The target is a bacterial Mur ligase C-terminal domain-containing protein.

Target sequence: MITVFGCGGDRDKTKRPLMAKEAARYSDICVITSDNPRTEEPQKIIDDILGGMSKDQSCVVESDRKNAIKMAYDMAESGDVVLVAGKGHEDYQIIGTTKHPFSDQDELRKLVK

Starting minibinder sequence: RRKLRKITVEELAKAILRLIKIKKEMKEDEEEEEEEEEEEVEVGEYNGNLFYLSYGGVEIYIIVKGDNKLAKRIKKLLKEIKKILKKQ

Predicted structure:
Amino acid sequence: MITVFGCGGDRDKTKRPLMAKEAARYSDICVITSDNPRTEEPQKIIDDILGGMSKDQSCVVESDRKNAIKMAYDMAESGDVVLVAGKGHEDYQIIGTTKHPFSDQDELRKLVK
Amino acid sequence: RRKLRKITVEELAKAILRLIKIKKEMKEDEEEEEEEEEEEVEVGEYNGNLFYLSYGGVEIYIIVKGDNKLAKRIKKLLKEIKKILKKQ
């Protein structure tokens, strides 16, 4: 299974390694990306996530969420499952203090057509 | 290539339940609010290969490539997960 996920910035950091640990437990490959980085540097959030990964876990870091989703989809072969831990009903990413249009659903629907 | 393990439906269910619960806890740390979205549980599909589960404003998407039998099993699995989450 290939799992795409990220964690929000300027929020409780203790969930970052927990999310990583659980995703790695069930996944062959983890694609680590951004959720809402807010005012936090995306790489710092990603480093905290990586702190929850064992050295043996296959990981790909791609902070651009659109590219991360496409990368995971393209890596998958017939019979594979891709799981995207999405942003929920949100149709934006918060980068800095600004909401930028983005929808997991829209990107995924483009890929599966 | 072929390095990926075939995930069982039971393992996938555990992964979905664990990950959605953690994402929901992270969402609750955000301001918010909308408060009663937490009882809402929805499952569905956009086509036979892209599925979703929504729980309390958090969504997980599942893509199944090139395996219609597995896709049908996953569709059934998501209905069972919906029942489990509604009991909460």
């Amino acid at each position: 299974m290939i799992t795409v996920f990220g964690c929000g910035g300027d929020r409780d950091k203790t969930k970052r390694p927990l999310m990583a640990k659980e995703a790695a437990r069930y996944s062959d490959i983890c694609v680590i990306t951004s959720d809402n980085p807010r005012t936090e540097e995306p790489q710092k959030i990603i480093d905290d996530i990586l702190g929850g990964m064992s050295k043996d876990q296959s990981c790909v870091v791609e902070s651009d969420r659109k590219n991360a989703i496409k990368m995971a989809y393209d890596m998958a072969e017939s019979g594979d499952v891709v799981l995207v831990a999405g942003k929920g009903h949100e149709d934006y990413q918060i980068i800095g203090t600004t909401k930028h249009p983005f929808s997991d659903q829209d990107e995924l629907r483009k890929l599966v057509k | 290539r072929r390095k990926l393990r075939k995930i069982t439906v039971e393992e996938l269910a555990k992964a979905i339940l664990r990950l959605i619960k953690i994402k929901k806890e992270m969402k609750e740390d955000e301001e918010e609010e909308e408060e009663e979205e937490e009882e809402e549980v929805e499952v569905g599909e956009y086509n036979g290969n892209l599925f979703y589960l929504s729980y309390g404003g958090v969504e997980i998407y599942i893509i199944v490539k090139g395996d219609n039998k597995l896709a049908k099993r996953i569709k059934k699995l998501l209905k069972e997960i919906k029942k489990i989450l509604k009991k909460q």

Every structure and binding outcome here comes from prediction, and none has been measured.

## Mutant 1: R2N, Y52R

For the R2N/Y52R variant, the predicted strength of binding grows. Binder position 2 makes no lasting contact either way, and R52, on strand 2, only grazes target Q105. The gain may be indirect, since binder R5 and E11 pick up contacts with target Y26. This mutant becomes the parent.

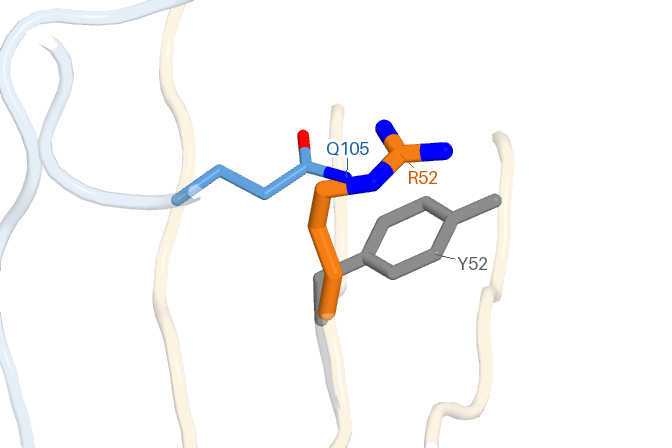
Y52R beside target Q105, with the old side chain gray, the new one orange and the target blue. Only one of the repeated predictions is pictured each time, with dashes for its possible hydrogen bonds; the text goes by what most predictions agree on, which may be fewer bonds.

## Mutant 2: L4Y, R5Y

When L4Y and R5Y are modeled, the complex is destabilized. In the parent's N-terminal loop, L4 nestles against target I2, D28, I29 and D80, while R5 hydrogen-bonds to the backbone of target Y26. Neither tyrosine holds a contact, suggesting that the loop loses its anchor. The parent stays.

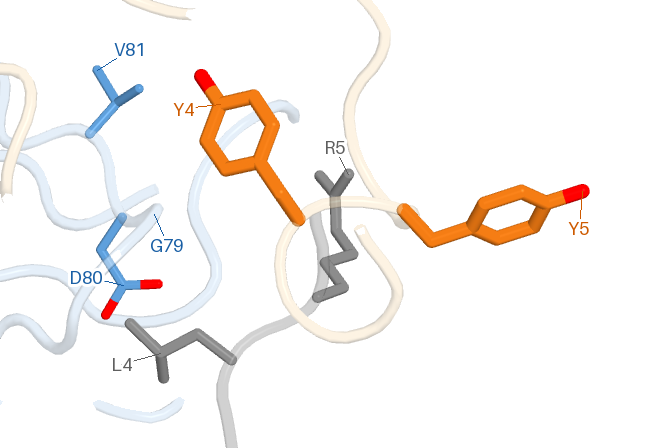
L4Y and R5Y near target G79, D80 and V81, with the old binder laid onto the new pose.

## Mutant 3: E30D, I63V

The binder bearing E30D and I63V is predicted to perform like the parent, which is retained. On helix 1, D30 forms a salt bridge with target R11. On strand 3, V63 trades packing against target V82 and L108 for V112, but its backbone still pairs with V82, which may explain the tolerance.

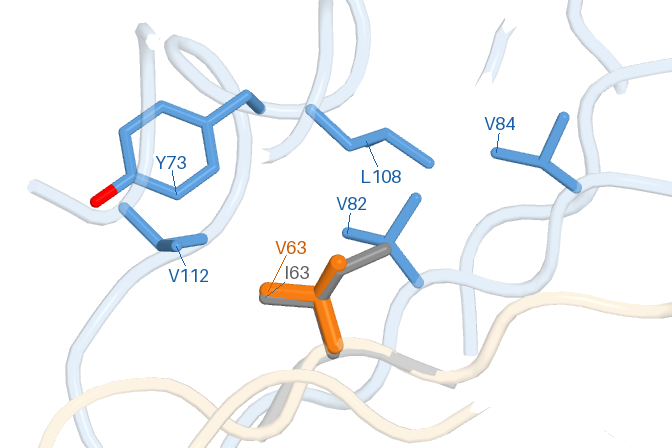
I63V among target Y73, V82, V84, L108 and V112.

## Mutant 4: K6G, A15G, E30D

When K6G, A15G and E30D are applied, predicted contact with the target weakens. Without its methyl group, helix position 15 only brushes target Y26, and binder L4 loses most of its packing. The glycines plausibly loosen loop and helix, outweighing D30's salt bridges to target R11 and R38. None is kept.

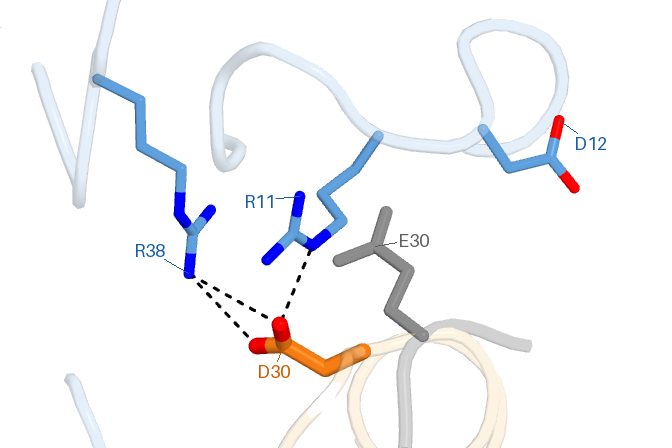
E30D with target R11, D12 and R38.

## Mutant 5: E33L, G66E

I'd call E33L with G66E neutral for predicted binding. Binder loop position 33 stays off the interface. E66 preserves the backbone hydrogen bond to target S78 and adds packing there, to no evident benefit, so the parent stands.

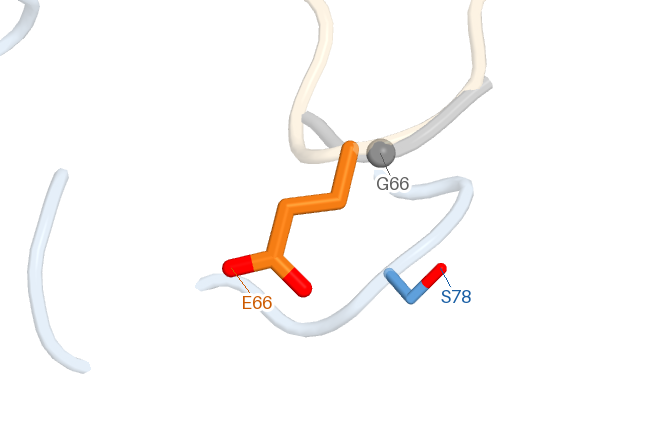
G66E beside target S78.

## Mutant 6: L4F, K14D, G66N

For the L4F/K14D/G66N variant, binding is predicted to strengthen. F4 lays a larger hydrophobic surface on leucine's patch of target I2, D28, I29 and D80. On helix 1, D14 adds a hydrogen bond to target Y26, where lysine only packed. N66 exchanges a backbone hydrogen bond to target S78 for packing. The credit cannot be divided, and all three pass into the new parent.

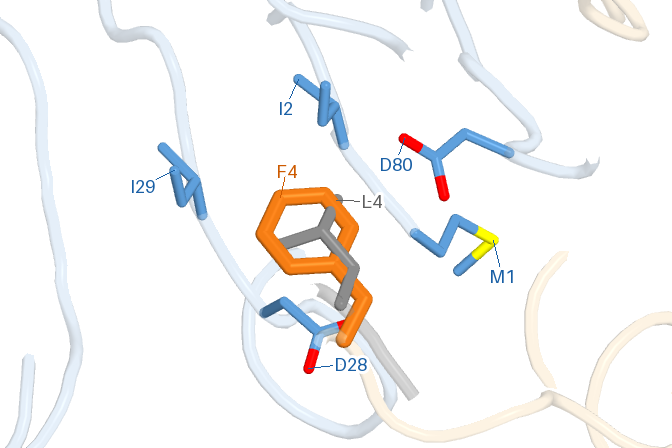
L4F with target M1, I2, D28, I29 and D80.

## Mutant 7: I22M, E30D

When I22M and E30D are modeled, the complex is essentially unaffected. On helix 1, M22 keeps isoleucine's contact with target M19 and shifts from target E22 to L18. D30 preserves the salt bridge to target R11. Both look like even exchanges, and neither is carried forward.

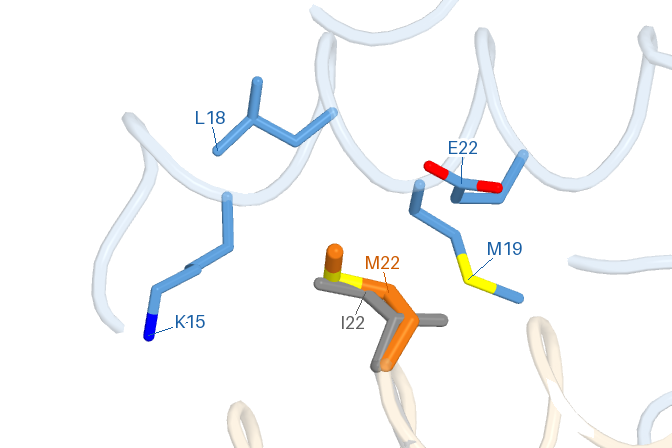
I22M with target K15, L18, M19 and E22.

## Mutant 8: R1H, E59P

The binder bearing R1H and E59P is predicted to underperform the parent and is dropped. Position 1 loses only a glancing contact with target M75. P59 keeps the backbone hydrogen bond to target G86 but gives up glutamate's contacts with target G88 and H89. Proline's ring may also strain strand 3.

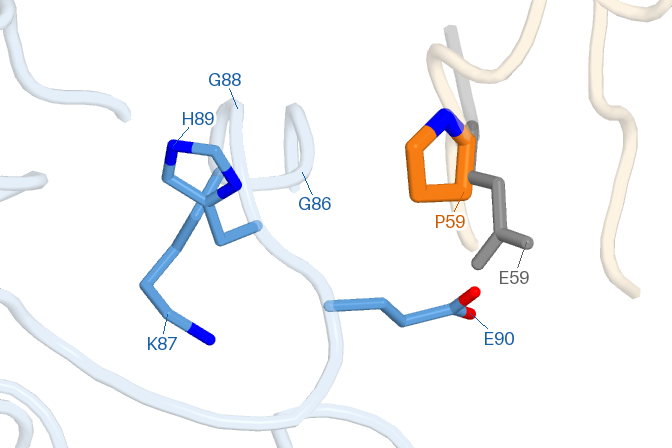
E59P beside target G86, K87, G88, H89 and E90.

## Mutant 9: A15S, G44K

When A15S and G44K are applied, contact with the target is expected to persist unchanged. Serine, nearly as small as alanine, still rests against target Y26, and position 44 on binder strand 1 stays clear of the target. The parent remains.

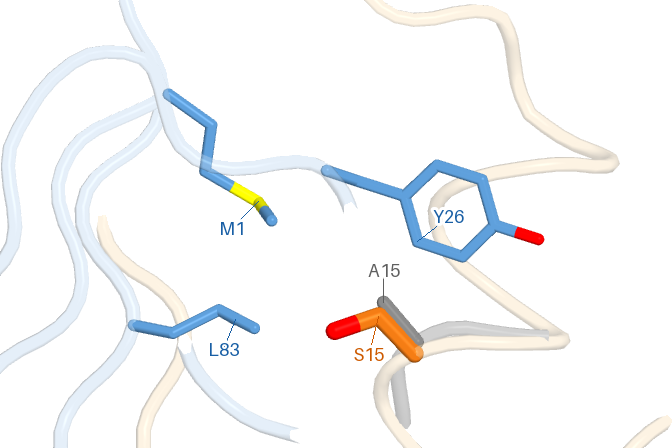
A15S with target M1, Y26 and L83.

## Mutant 10: D14L, L19F, L50I

I'd call D14L, L19F and L50I a losing combination for predicted binding. L14 cannot hydrogen-bond to target Y26, and I50, on strand 2, lets go of target R109. F19 reaches beyond target M19 and A23 to T3, E22, Y26 and L83, but that spread may reflect crowding beneath helix 1. The parent stays.

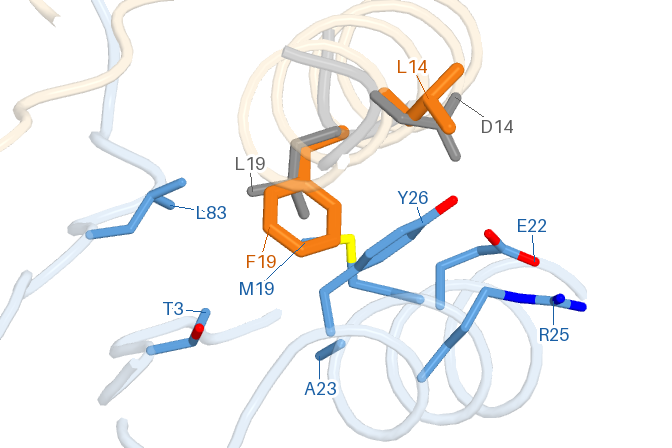
L19F and D14L with target T3, M19, E22, A23, R25, Y26 and L83.

## Mutant 11: R18M, Y46F, V64I

For the R18M/Y46F/V64I variant, the predicted strength of binding shrinks. F46 still lies against target R109, and position 64 remains marginal. The likelier cause is on helix 1, where M18 cannot make arginine's salt bridge to target E22, and binder E11 and D14 loosen their hold on target Y26. None is kept.

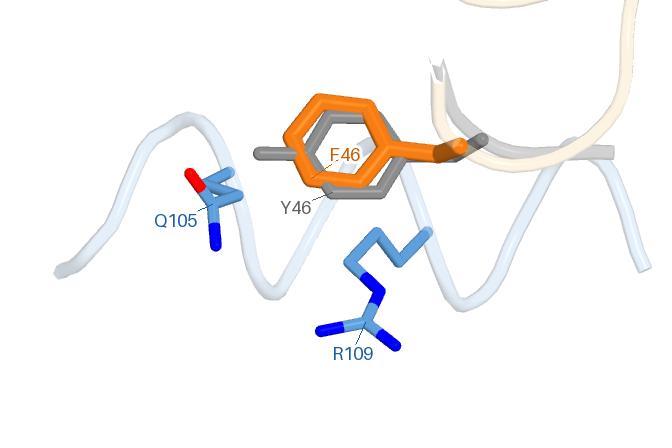
Y46F beside target Q105 and R109.

## Mutant 12: E11A, D14Q, E25R

When E11A, D14Q and E25R are modeled, the complex is about as stable as before. A11 and Q14 still touch target Y26, though D14's hydrogen bond is gone. That bond may be dispensable, or offset as binder R25 settles against target K15 and binder R5 pairs with target D28. The parent stands.

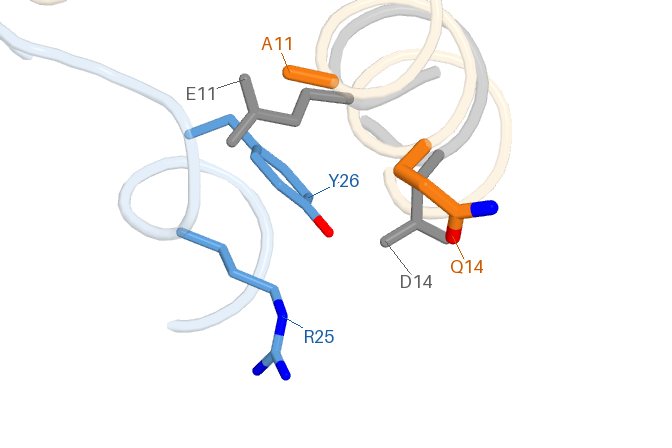
D14Q and E11A near target R25 and Y26.

## Mutant 13: F4H, L19V

The binder bearing F4H and L19V is predicted to fall short of the parent and is set aside. The polar H4 hydrogen-bonds to target D80 but abandons phenylalanine's packing. The shorter V19 scarcely reaches target M19 and A23. Lost hydrophobic burial at either site could account for the result.

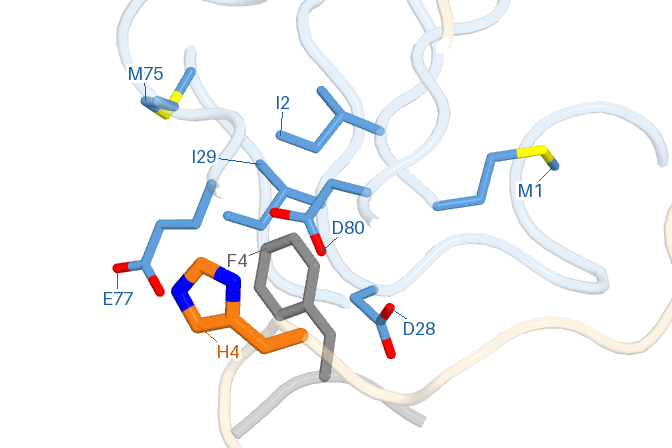
F4H with target M1, I2, D28, I29, M75, E77 and D80.

## Mutant 14: A15V, I16F

When A15V and I16F are applied, contact with the target is expected to weaken. The two helix positions keep their partners, target Y26 and L83 respectively, so their own contacts offer no explanation. Added bulk may shift the helix, since binder L12 leaves target L83 and binder M26 leaves target M19. Neither is kept.

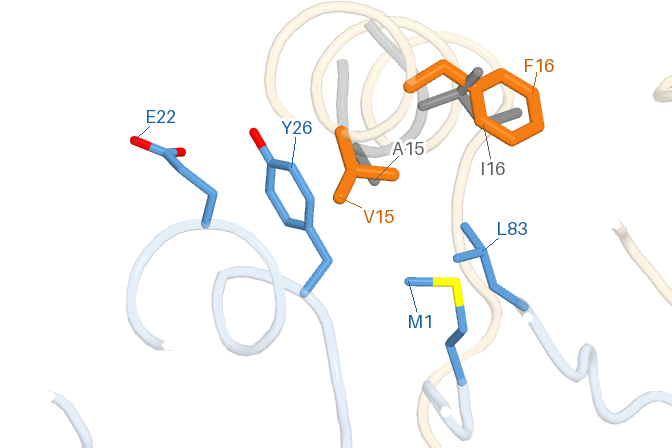
A15V and I16F with target M1, E22, Y26 and L83.

## Mutant 15: R18I, E30A, Y61I

I'd call the R18I/E30A/Y61I mutant a loser for predicted binding. I18 and A30 forfeit salt bridges to target E22 and R11. On strand 3, I61 retains backbone pairing with target V84 but lacks tyrosine's packing against V84 and G86. Any of these losses could matter, and the parent remains.

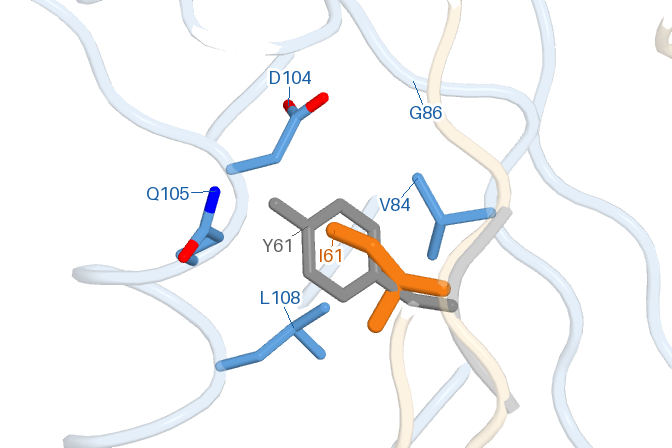
Y61I among target V84, G86, D104, Q105 and L108.

## Mutant 16: L50Y, R52T, I63V

For the L50Y/R52T/I63V variant, the predicted strength of binding persists. Y50 covers target L108, R109 and V112 as leucine does, and position 52 stays peripheral. V63 again shifts toward target V112 with its backbone pairing intact. This face seems to accept some variation in size, but the parent is retained.

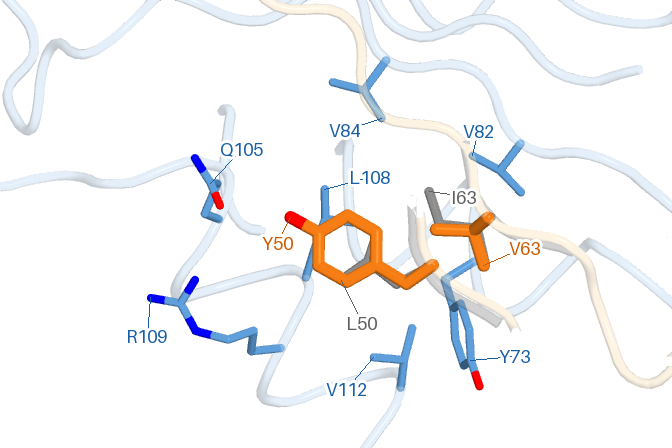
I63V and L50Y with target Y73, V82, V84, Q105, L108, R109 and V112.

## Mutant 17: K23R, E25D, E30Q

When K23R, E25D and E30Q are modeled on helix 1, the complex is largely unaffected. R23 keeps lysine's salt bridge to target D35 and adds a hydrogen bond to the backbone of target G6. Position 25 still only skims target K15. Q30 touches target R11 without a salt bridge, suggesting that this charge is optional. The parent stays.

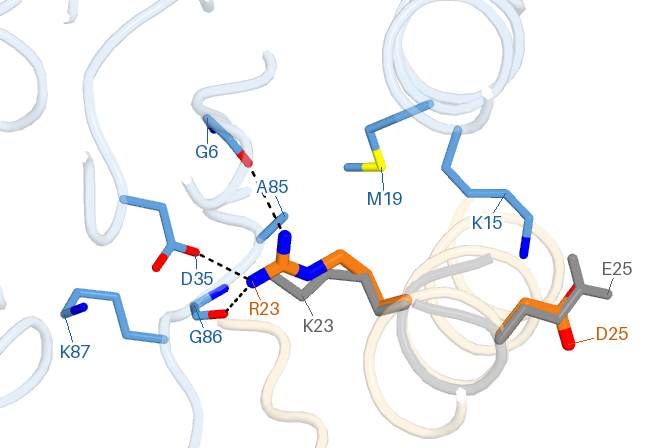
K23R and E25D with target G6, K15, M19, D35, A85, G86 and K87.

## Mutant 18: R18E, L50K, E59D

The binder bearing R18E, L50K and E59D is predicted to underperform the parent by a wide margin. E18 puts a negative charge beside target E22, probably turning attraction into repulsion. K50 largely withdraws from target L108, R109 and V112, and the shorter D59 no longer reaches target H89. These costs likely add up, and the mutant is dropped.

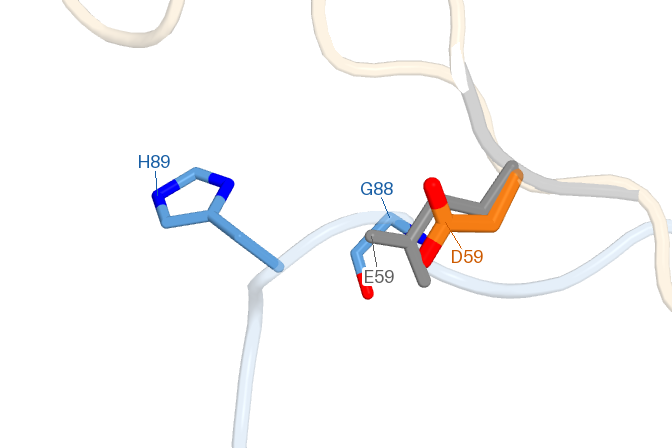
E59D beside target G88 and H89.

## The resulting design

The best design by prediction is mutant 6, which carries R2N, L4F, K14D, Y52R and G66N and has a confidently modeled interface.

Final sequence: RNKFRKITVEELADAILRLIKIKKEMKEDEEEEEEEEEEEVEVGEYNGNLFRLSYGGVEIYIIVKNDNKLAKRIKKLLKEIKKILKKQ

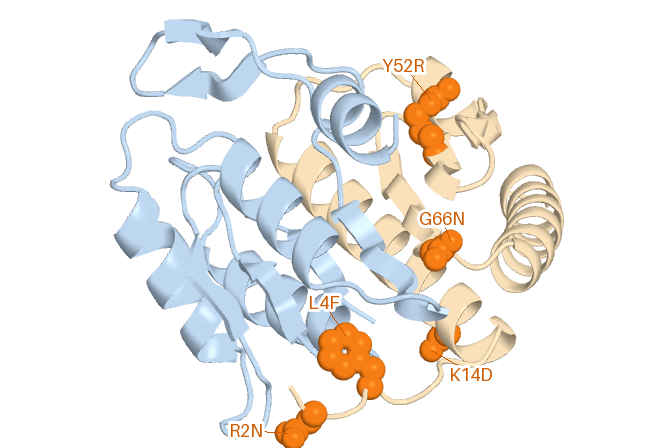
The whole final complex, with the target pale blue, the binder pale orange and side chains that differ from the start as orange spheres.

## What this target wants

The predictions favor a binder whose strand 3 pairs with the target backbone through positions 59, 61, 63 and 65, while helix 1 lies along target K15 to Y26. Every mutant combines substitutions, so the side-chain preferences are inferences.

Hydrophobic fit appears central. Binder position 4 favors phenylalanine or leucine against target I2 and I29, position 15 alanine or serine against target Y26, and position 19 leucine against target M19 and A23. Around target L108, the models favor leucine or tyrosine at binder position 50, tyrosine at 61, and isoleucine or valine at 63.

Among the charges, binder R18 opposite target E22 has the strongest support, since every mutant replacing it is predicted to bind less well. Lysine or arginine suits position 23 opposite target D35, glutamate is the safest choice at 59, and position 30 accepts glutamate, aspartate or glutamine.

The predictions disfavor combinations that put tyrosine or histidine at binder position 4, glycines at 6 and 15, extra bulk at 15 and 16, valine or phenylalanine at 19, or proline at 59. Least favored is an acid at 18 together with lysine at 50 and aspartate at 59.